# Reshaping a nanobody against a plant autophagy protein

The target was an autophagy-related protein from flowering plants. Its binding site centres on an exposed strand, K49 to P53. On one side lie E18, I22, Y26, R29, P31 and F105; on the other, L56 and a helix bearing Q60, Y63, V64, K67 and R68.

Target sequence: MAKSSFKVEHPLERRQAESSRIREKYPDRIPVIVERAEKSDISDIDKKKYLVPADLTVGQFVYVVRKRINLSAEMAIFVFVRNILPPTAALMSAIYEENKDEDGFLYMTYSGENTFGFLELGN

Starting nanobody: QVQLVQSGGGLVQAGGSLRLSCAASVRMDDIINIGWYRQAPGKQRELVADINFLGITNYADSGKGRFTISRDNAKNTVYLQMNRLKPEDTAVYYCHAELWLIDQPAAWGQGTQVTVSS

The predicted pose of the binder on its target:
């Protein structure tokens, strides 16, 4: 499985220091890394580090990702956490607590196709 | 870093109108929430109005019905239209933005004086 480019470019100690500082200063925000799935032909995102309100839903954050990649209204986007589609009504804070990395960031991967969910869930 | 450049303040007689502008150096897509606070001498800074990324507006009671917040996404600018101004609206008005981006999650404008004379 391909490793996150953010993890490749930044040592664990620096990632941990950054997330810890941010969580201390902004305890009502969730530090999130958003990256394109390796095999997707969807547009790449211009910025990958986000500080997301803890009370935002997953669906609301997916809307933000759509806007940043200028995705046309007819095109689908799928946002995965650890290769699983999180519920759109779930709070980002709940997803964070269950899925945060050892570095303190939540990693989300987006794709134009539900290839991850198809392979894992068959749904 | 993110700049919020304000304009449009000044001196106006009671009953008059002013339009404040706040131009952001970033796209509106970078912004969670943007709006206006004000601070009169000796008072705490208080919310006046804001608009979030969903386009939902919020107004403090002090300006409700007289003030209108709007935005122009092409110009990365928000406006506060203030009508029927009262002397108690006299304050320094500050643009404030909350941003999605971790490296600068908030920004304040430089402030603009609004003075409403009797």
């Amino acid at each position: 499985m391909a490793k996150s480019s953010f993890k490749v470019e930044h040592p664990l100690e620096r990632r941990q220091a950054e997330s810890s500082r941010i969580r201390e200063k902004y305890p009502d925000r969730i530090p999130v890394i958003v990256e394109r799935a390796e095999k997707s032909d969807i547009s790449d995102i211009d910025k990958k580090k986000y500080l997301v309100p803890a009370d935002l839903t997953v669906g609301q954050f997916v809307y933000v990702v759509r806007k940043r990649i200028n995705l046309s209204a007819e095109m689908a986007i799928f946002v995965f956490v650890r290769n699983i589609l999180p519920p759109t009504a779930a709070l980002m804070s709940a997803i964070y607590e269950e899925n945060k990395d050892e570095d303190g960031f939540l990693y989300m991967t987006y794709s134009g196709e539900n290839t991850f969910g198809f392979l894992e869930l068959g749904n | 870093q993110v700049q919020l450049v304000q304009s449009g303040g000044g001196l106006v007689q009671a009953g008059g109108s002013l339009r404040l502008s706040c131009a952001a150096s970033v796209r509106m897509d970078d912004i969670i929430n943007i709006g206006w606070y004000r601070q009169a001498p000796g008072k705490q800074r208080e919310l006046v109005a804001d608009i979030n990324f969903l386009g939902i507006t919020n107004y403090a009671d002090s300006g409700k019905g007289r003030f209108t917040i709007s935005r122009d996404n092409a110009k990365n600018t928000v406006y506060l239209q203030m009508n029927r101004l009262k002397p108690e609206d006299t304050a320094v008005y500050y643009c404030h933005a909350e941003l999605w981006l971790i490296d600068q999650p908030a920004a304040w404008g430089q402030g603009t004086q609004v003075t409403v004379s009797s």

Positions are numbered sequentially along each chain, without an antibody numbering scheme. All structures and binding outcomes here were computed, and none was measured in an assay.

The nanobody began with its CDR3 loop, including W100, L101 and I102, against the target's strand, and CDR1 and CDR2 alongside. Each variant was made from the running best and compared with it.

## R to K at position 27, D to S at position 29, I to F at position 102

Together, these swaps made predicted binding far weaker. In CDR1, R27 had lacked a steady contact and D29 had only grazed target K67 and R68, while I102 had rested against target I22 and the strand. The variant had no reliable placement, so the responsible swap was unclear.

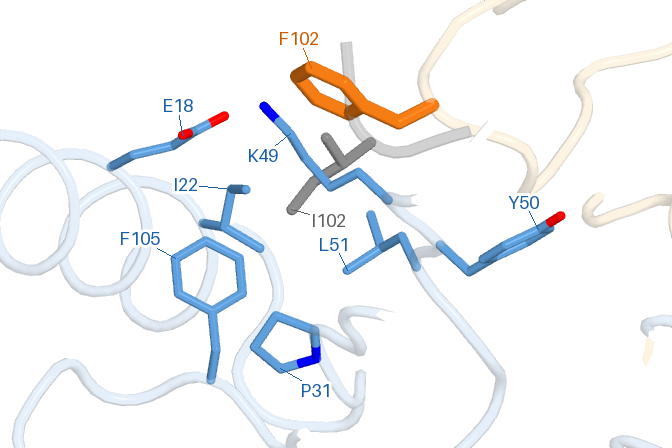
I to F at position 102 near target I22, Y50 and L51, with the old side chain gray, the new one orange and target residues blue. Throughout, dashed lines are the polar contacts of just the one model drawn; only those that persist from model to model count as bonds in the text.

## I to L at position 102

Predicted binding was stronger with this swap, which gave a new running best. Leucine kept isoleucine's contacts with target I22, K49, Y50 and L51, added E18, P31 and F105, and formed a backbone hydrogen bond with K49. Leucine branches farther from the backbone, which probably suited the shape of this largely hydrophobic pocket. The gain came despite binder F53 and L54 losing contact with target Y63.

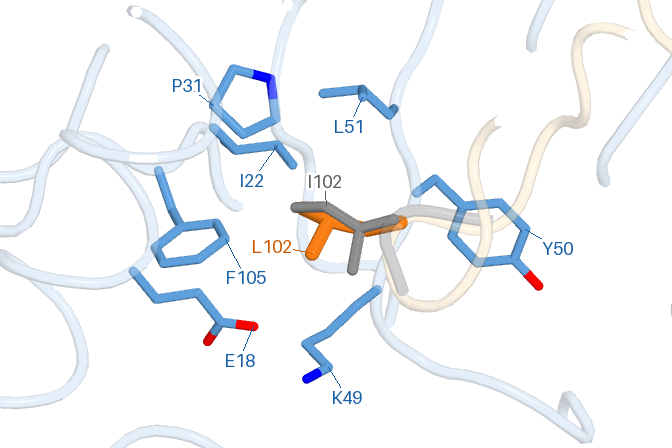
I to L at position 102 among target E18, I22, P31, K49 and F105.

## D to N at position 29

Predicted binding was essentially unchanged, and the swap was not kept. Aspartate had skimmed target K67, and asparagine skimmed R68 instead, while binder F53 regained target Y63. At this stage, the negative charge seemed to contribute little.

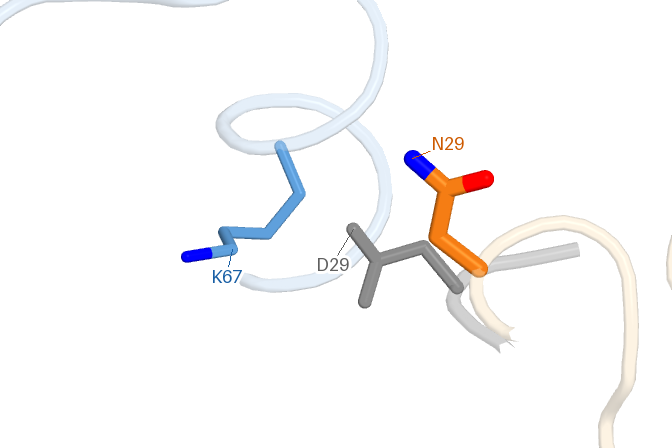
D to N at position 29 beside target K67.

## W to R at position 100

This swap left predicted binding much weaker. Tryptophan had filled a pocket made of target Y50, V52, P53, L56, F61 and V64, with its backbone hydrogen-bonded to L51. No dependable pose emerged with arginine, whose charged tip is probably a poor match for such nonpolar surroundings.

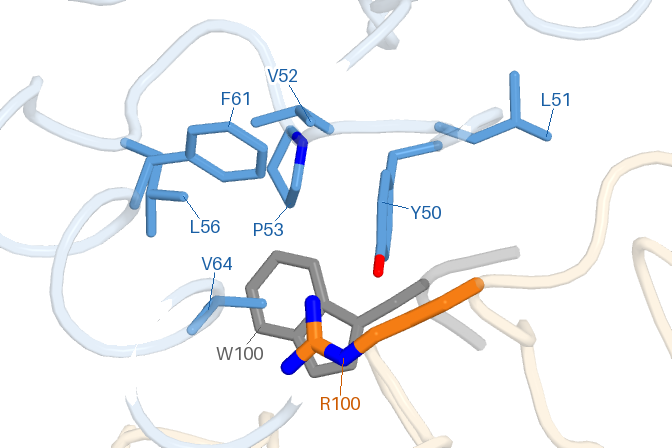
W to R at position 100 with target Y50, V52, L56, F61 and V64.

## L to P at position 102

Far weaker predicted binding followed, and the variant could not be placed with confidence. Leucine had both filled its pocket and bonded to the backbone of target K49. Proline is shorter, constrains the loop and lacks a backbone NH, so it may have compromised both roles.

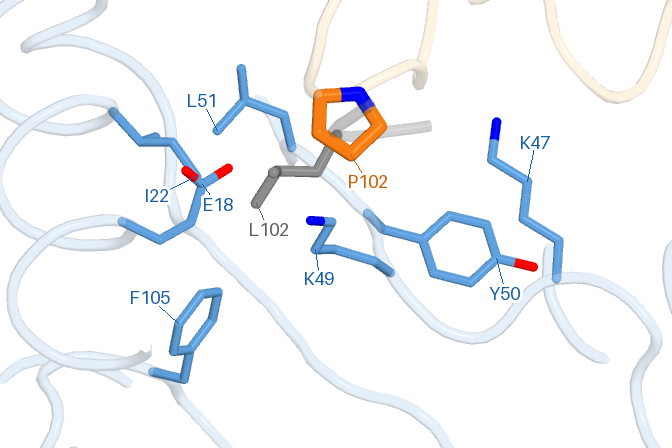
L to P at position 102 near target I22, K49 and F105.

## W to L at position 100

With leucine here, predicted binding was much weaker. The backbone bond to target L51 survived, but tryptophan's broad packing shrank to V52 and V64. Nearby, binder L102 lost its hydrogen bond to target K49, and binder R27 came close to the likewise positive target R68. Hydrophobicity alone appeared insufficient: this pocket seemed to need the large, flat ring.

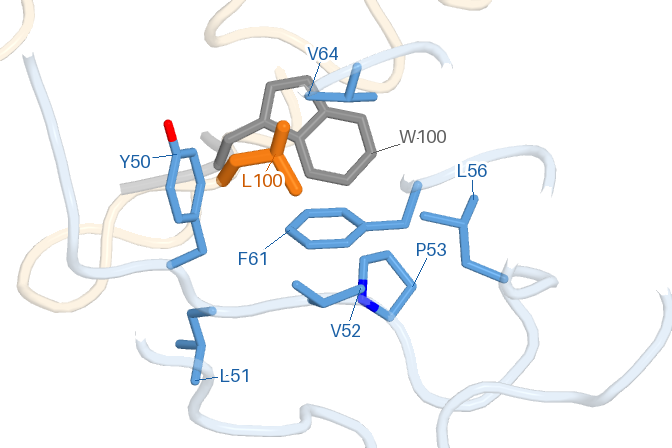
W to L at position 100 with target V52, P53, L56 and V64.

## F to G at position 53, L to I at position 54, L to I at position 102

The combination was predicted to bind far more weakly, and its position on the target was uncertain. Glycine removed the CDR2 ring that had covered target L56 and V64, whereas binder L54 had only brushed target Q60. Returning to isoleucine at 102 undid an earlier gain, but the loss could not be divided among the swaps.

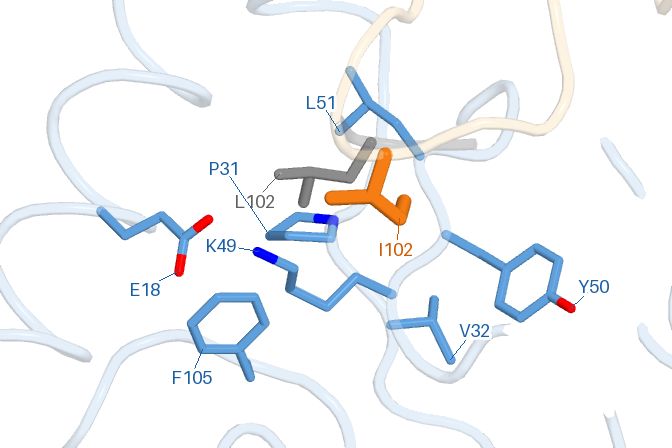
L to I at position 102 near target P31, K49 and F105, with the variant laid onto the earlier design's pose.

## I to R at position 32, F to L at position 53, L to Y at position 102

Predicted binding became much weaker, with no convincing docked arrangement. All three old residues had made hydrophobic contacts: I32 with target P53, F53 with target L56 and V64, and L102 within its pocket. The added charge, the lost ring or tyrosine's bulk could each have been responsible.

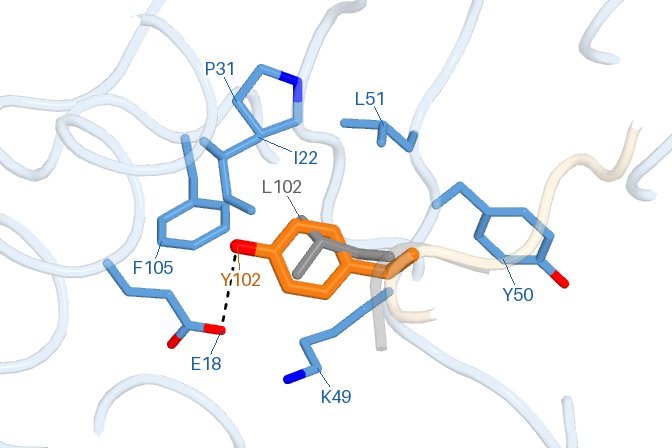
L to Y at position 102 among target E18, I22, P31 and F105.

## F to S at position 53, L to G at position 99, L to M at position 101

These swaps gave far weaker predicted binding. Serine held none of phenylalanine's contacts with target L56 and V64, and glycine made only glancing contact with target R29, where L99 had formed a backbone hydrogen bond. Methionine still lay against target K47 and Y50. The nanobody shifted, and its L102 lost the bond to target K49. Reduced packing and a more flexible CDR3 may both have contributed.

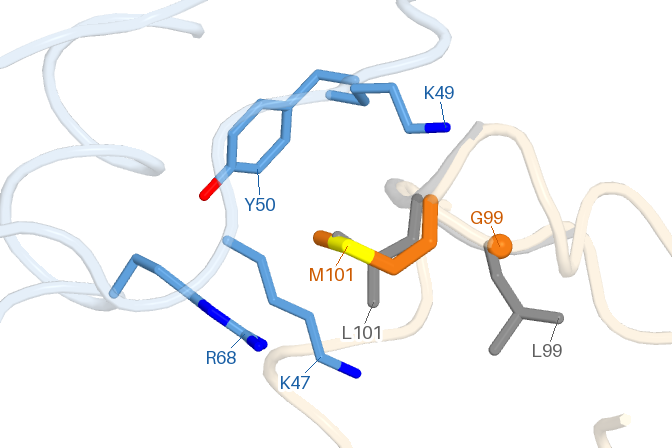
L to M at position 101 and L to G at position 99, with target K47, Y50 and R68.

## N to K at position 33

Lysine made predicted binding stronger, and this variant became the running best. Neither residue touched the target consistently at this CDR1 position, so the contacts did not explain the gain.

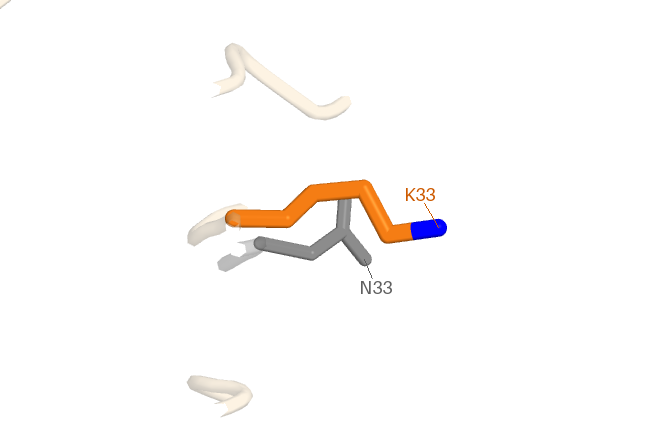
N to K at position 33, with no target residue close enough to be drawn.

## I to F at position 32, L to F at position 101, Q to E at position 104

The result was stronger predicted binding, and all three swaps were carried forward. F32 kept the contact with target P53 and added R29; F101 kept target K47 and Y50 and added R68. Position 104 had no lasting contact before or after. Binder P105 gained a backbone hydrogen bond to target R29, while L102 lost its packing against target L51. Aromatic rings can lie favorably against arginine, a plausible explanation, though no swap was tested alone.

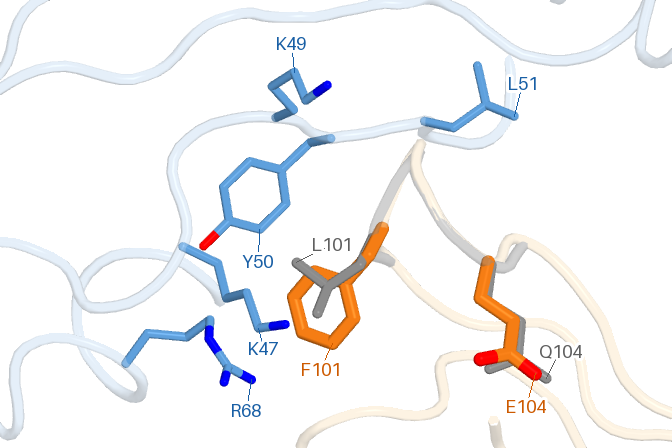
L to F at position 101 and Q to E at position 104, with target K47, Y50 and R68.

## L to F at position 99, F to L at position 101, L to I at position 102

Binding was predicted to be much weaker for this variant. F99 preserved the backbone bond to target R29, but L101 no longer reached target R68. I102 kept the bond to target K49, yet gave up E18 and F105 while picking up Y50 and L51. Binder D29 also lost a salt bridge with target K67, and P105 its bond to target R29. The losses were spread too widely to blame one swap.

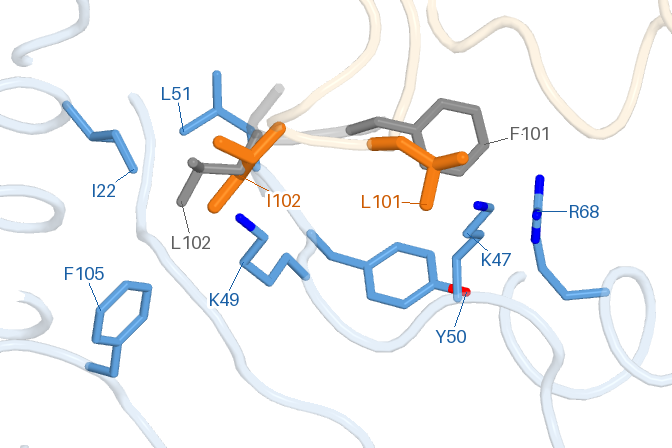
L to I at position 102 and F to L at position 101, with target I22, K49, R68 and F105.

## P to L at position 105

This swap produced weaker predicted binding. Leucine sat against target Y26 and L51 as proline had, but the backbone hydrogen bond to target R29 disappeared. Binder L99 and F32 lost their contacts with that arginine too. Proline's rigidity probably helped hold the loop in shape around it.

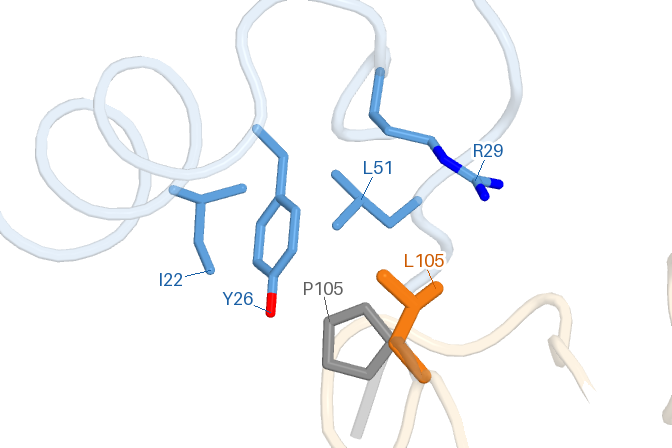
P to L at position 105 beside target Y26, R29 and L51.

## F to L at position 32, F to L at position 101, A to S at position 106

Predicted binding came out weaker. L32 retained target P53 but lost R29, and L101 retained target K47 and Y50 but lost R68. Serine, like alanine, only brushed target Y26, and binder P105 lost its bond to target R29. The pattern supported a role for rings beside the arginines, without separating their contributions.

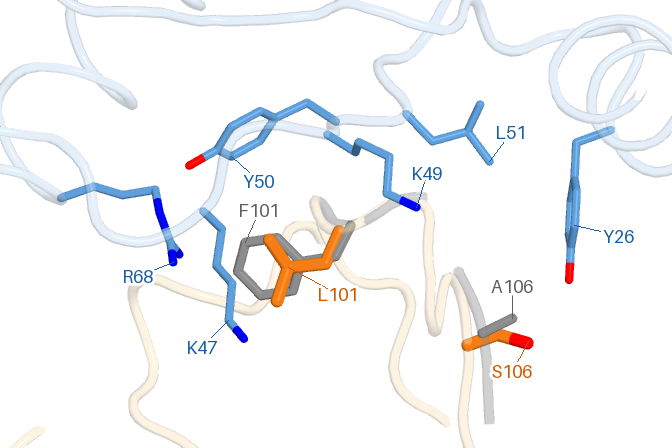
F to L at position 101 and A to S at position 106, with target Y26, Y50 and R68.

## W to I at position 100, F to I at position 101, P to V at position 105

This set of swaps made predicted binding far weaker. I100 kept the backbone bond to target L51 and touched P53, F61 and V64, but lost Y50, V52 and L56. I101 lost target R68, and V105 touched target R29 without hydrogen-bonding to it. Binder L102 also lost target E18 and I22. The result fitted the earlier single swaps at 100 and 105.

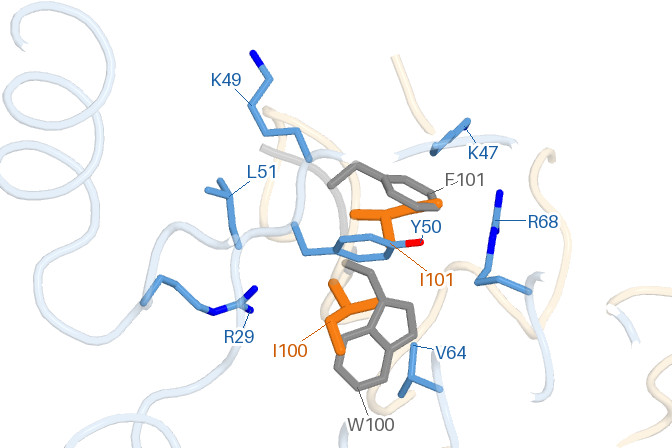
W to I at position 100 and F to I at position 101, with target Y50, V64 and R68.

## The resulting nanobody

The best design overall carried I to F at position 32, N to K at position 33, L to F at position 101, I to L at position 102 and Q to E at position 104. Its predicted binding was far stronger than the starting nanobody's, with a confidently modelled interface.

Final sequence: QVQLVQSGGGLVQAGGSLRLSCAASVRMDDIFKIGWYRQAPGKQRELVADINFLGITNYADSGKGRFTISRDNAKNTVYLQMNRLKPEDTAVYYCHAELWFLDEPAAWGQGTQVTVSS

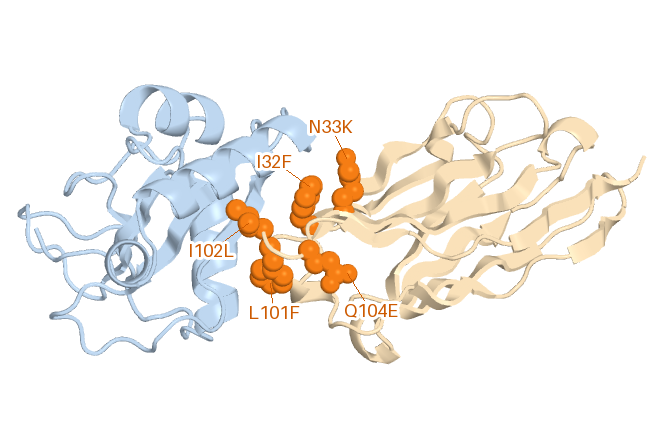
The whole final complex, with the target pale blue, the binder pale orange and side chains that differ from the start as orange spheres.

## What this target wants from a binder

The predictions favored a CDR3 that pairs with the backbone of target K49 and L51 while filling two hydrophobic pockets, one with tryptophan at 100 and the other with leucine at 102. They also favored proline at 105, which may position the backbones of residues 99 and 105 to bond with target R29.

Around that core, they favored lysine at 33, for unexplained reasons, and phenylalanines at 32, 53 and 101, although those rings were only tested in combinations. Binder D29, D30 and D103 formed modelled salt bridges with target K67, R68 and K49, respectively, but the charge at 29 seemed dispensable when tested.

The predictions argued against smaller or positively charged residues at 100, proline or isoleucine at 102, and replacing the proline at 105. Aromatic residues at 102 also fared poorly, though only alongside other swaps.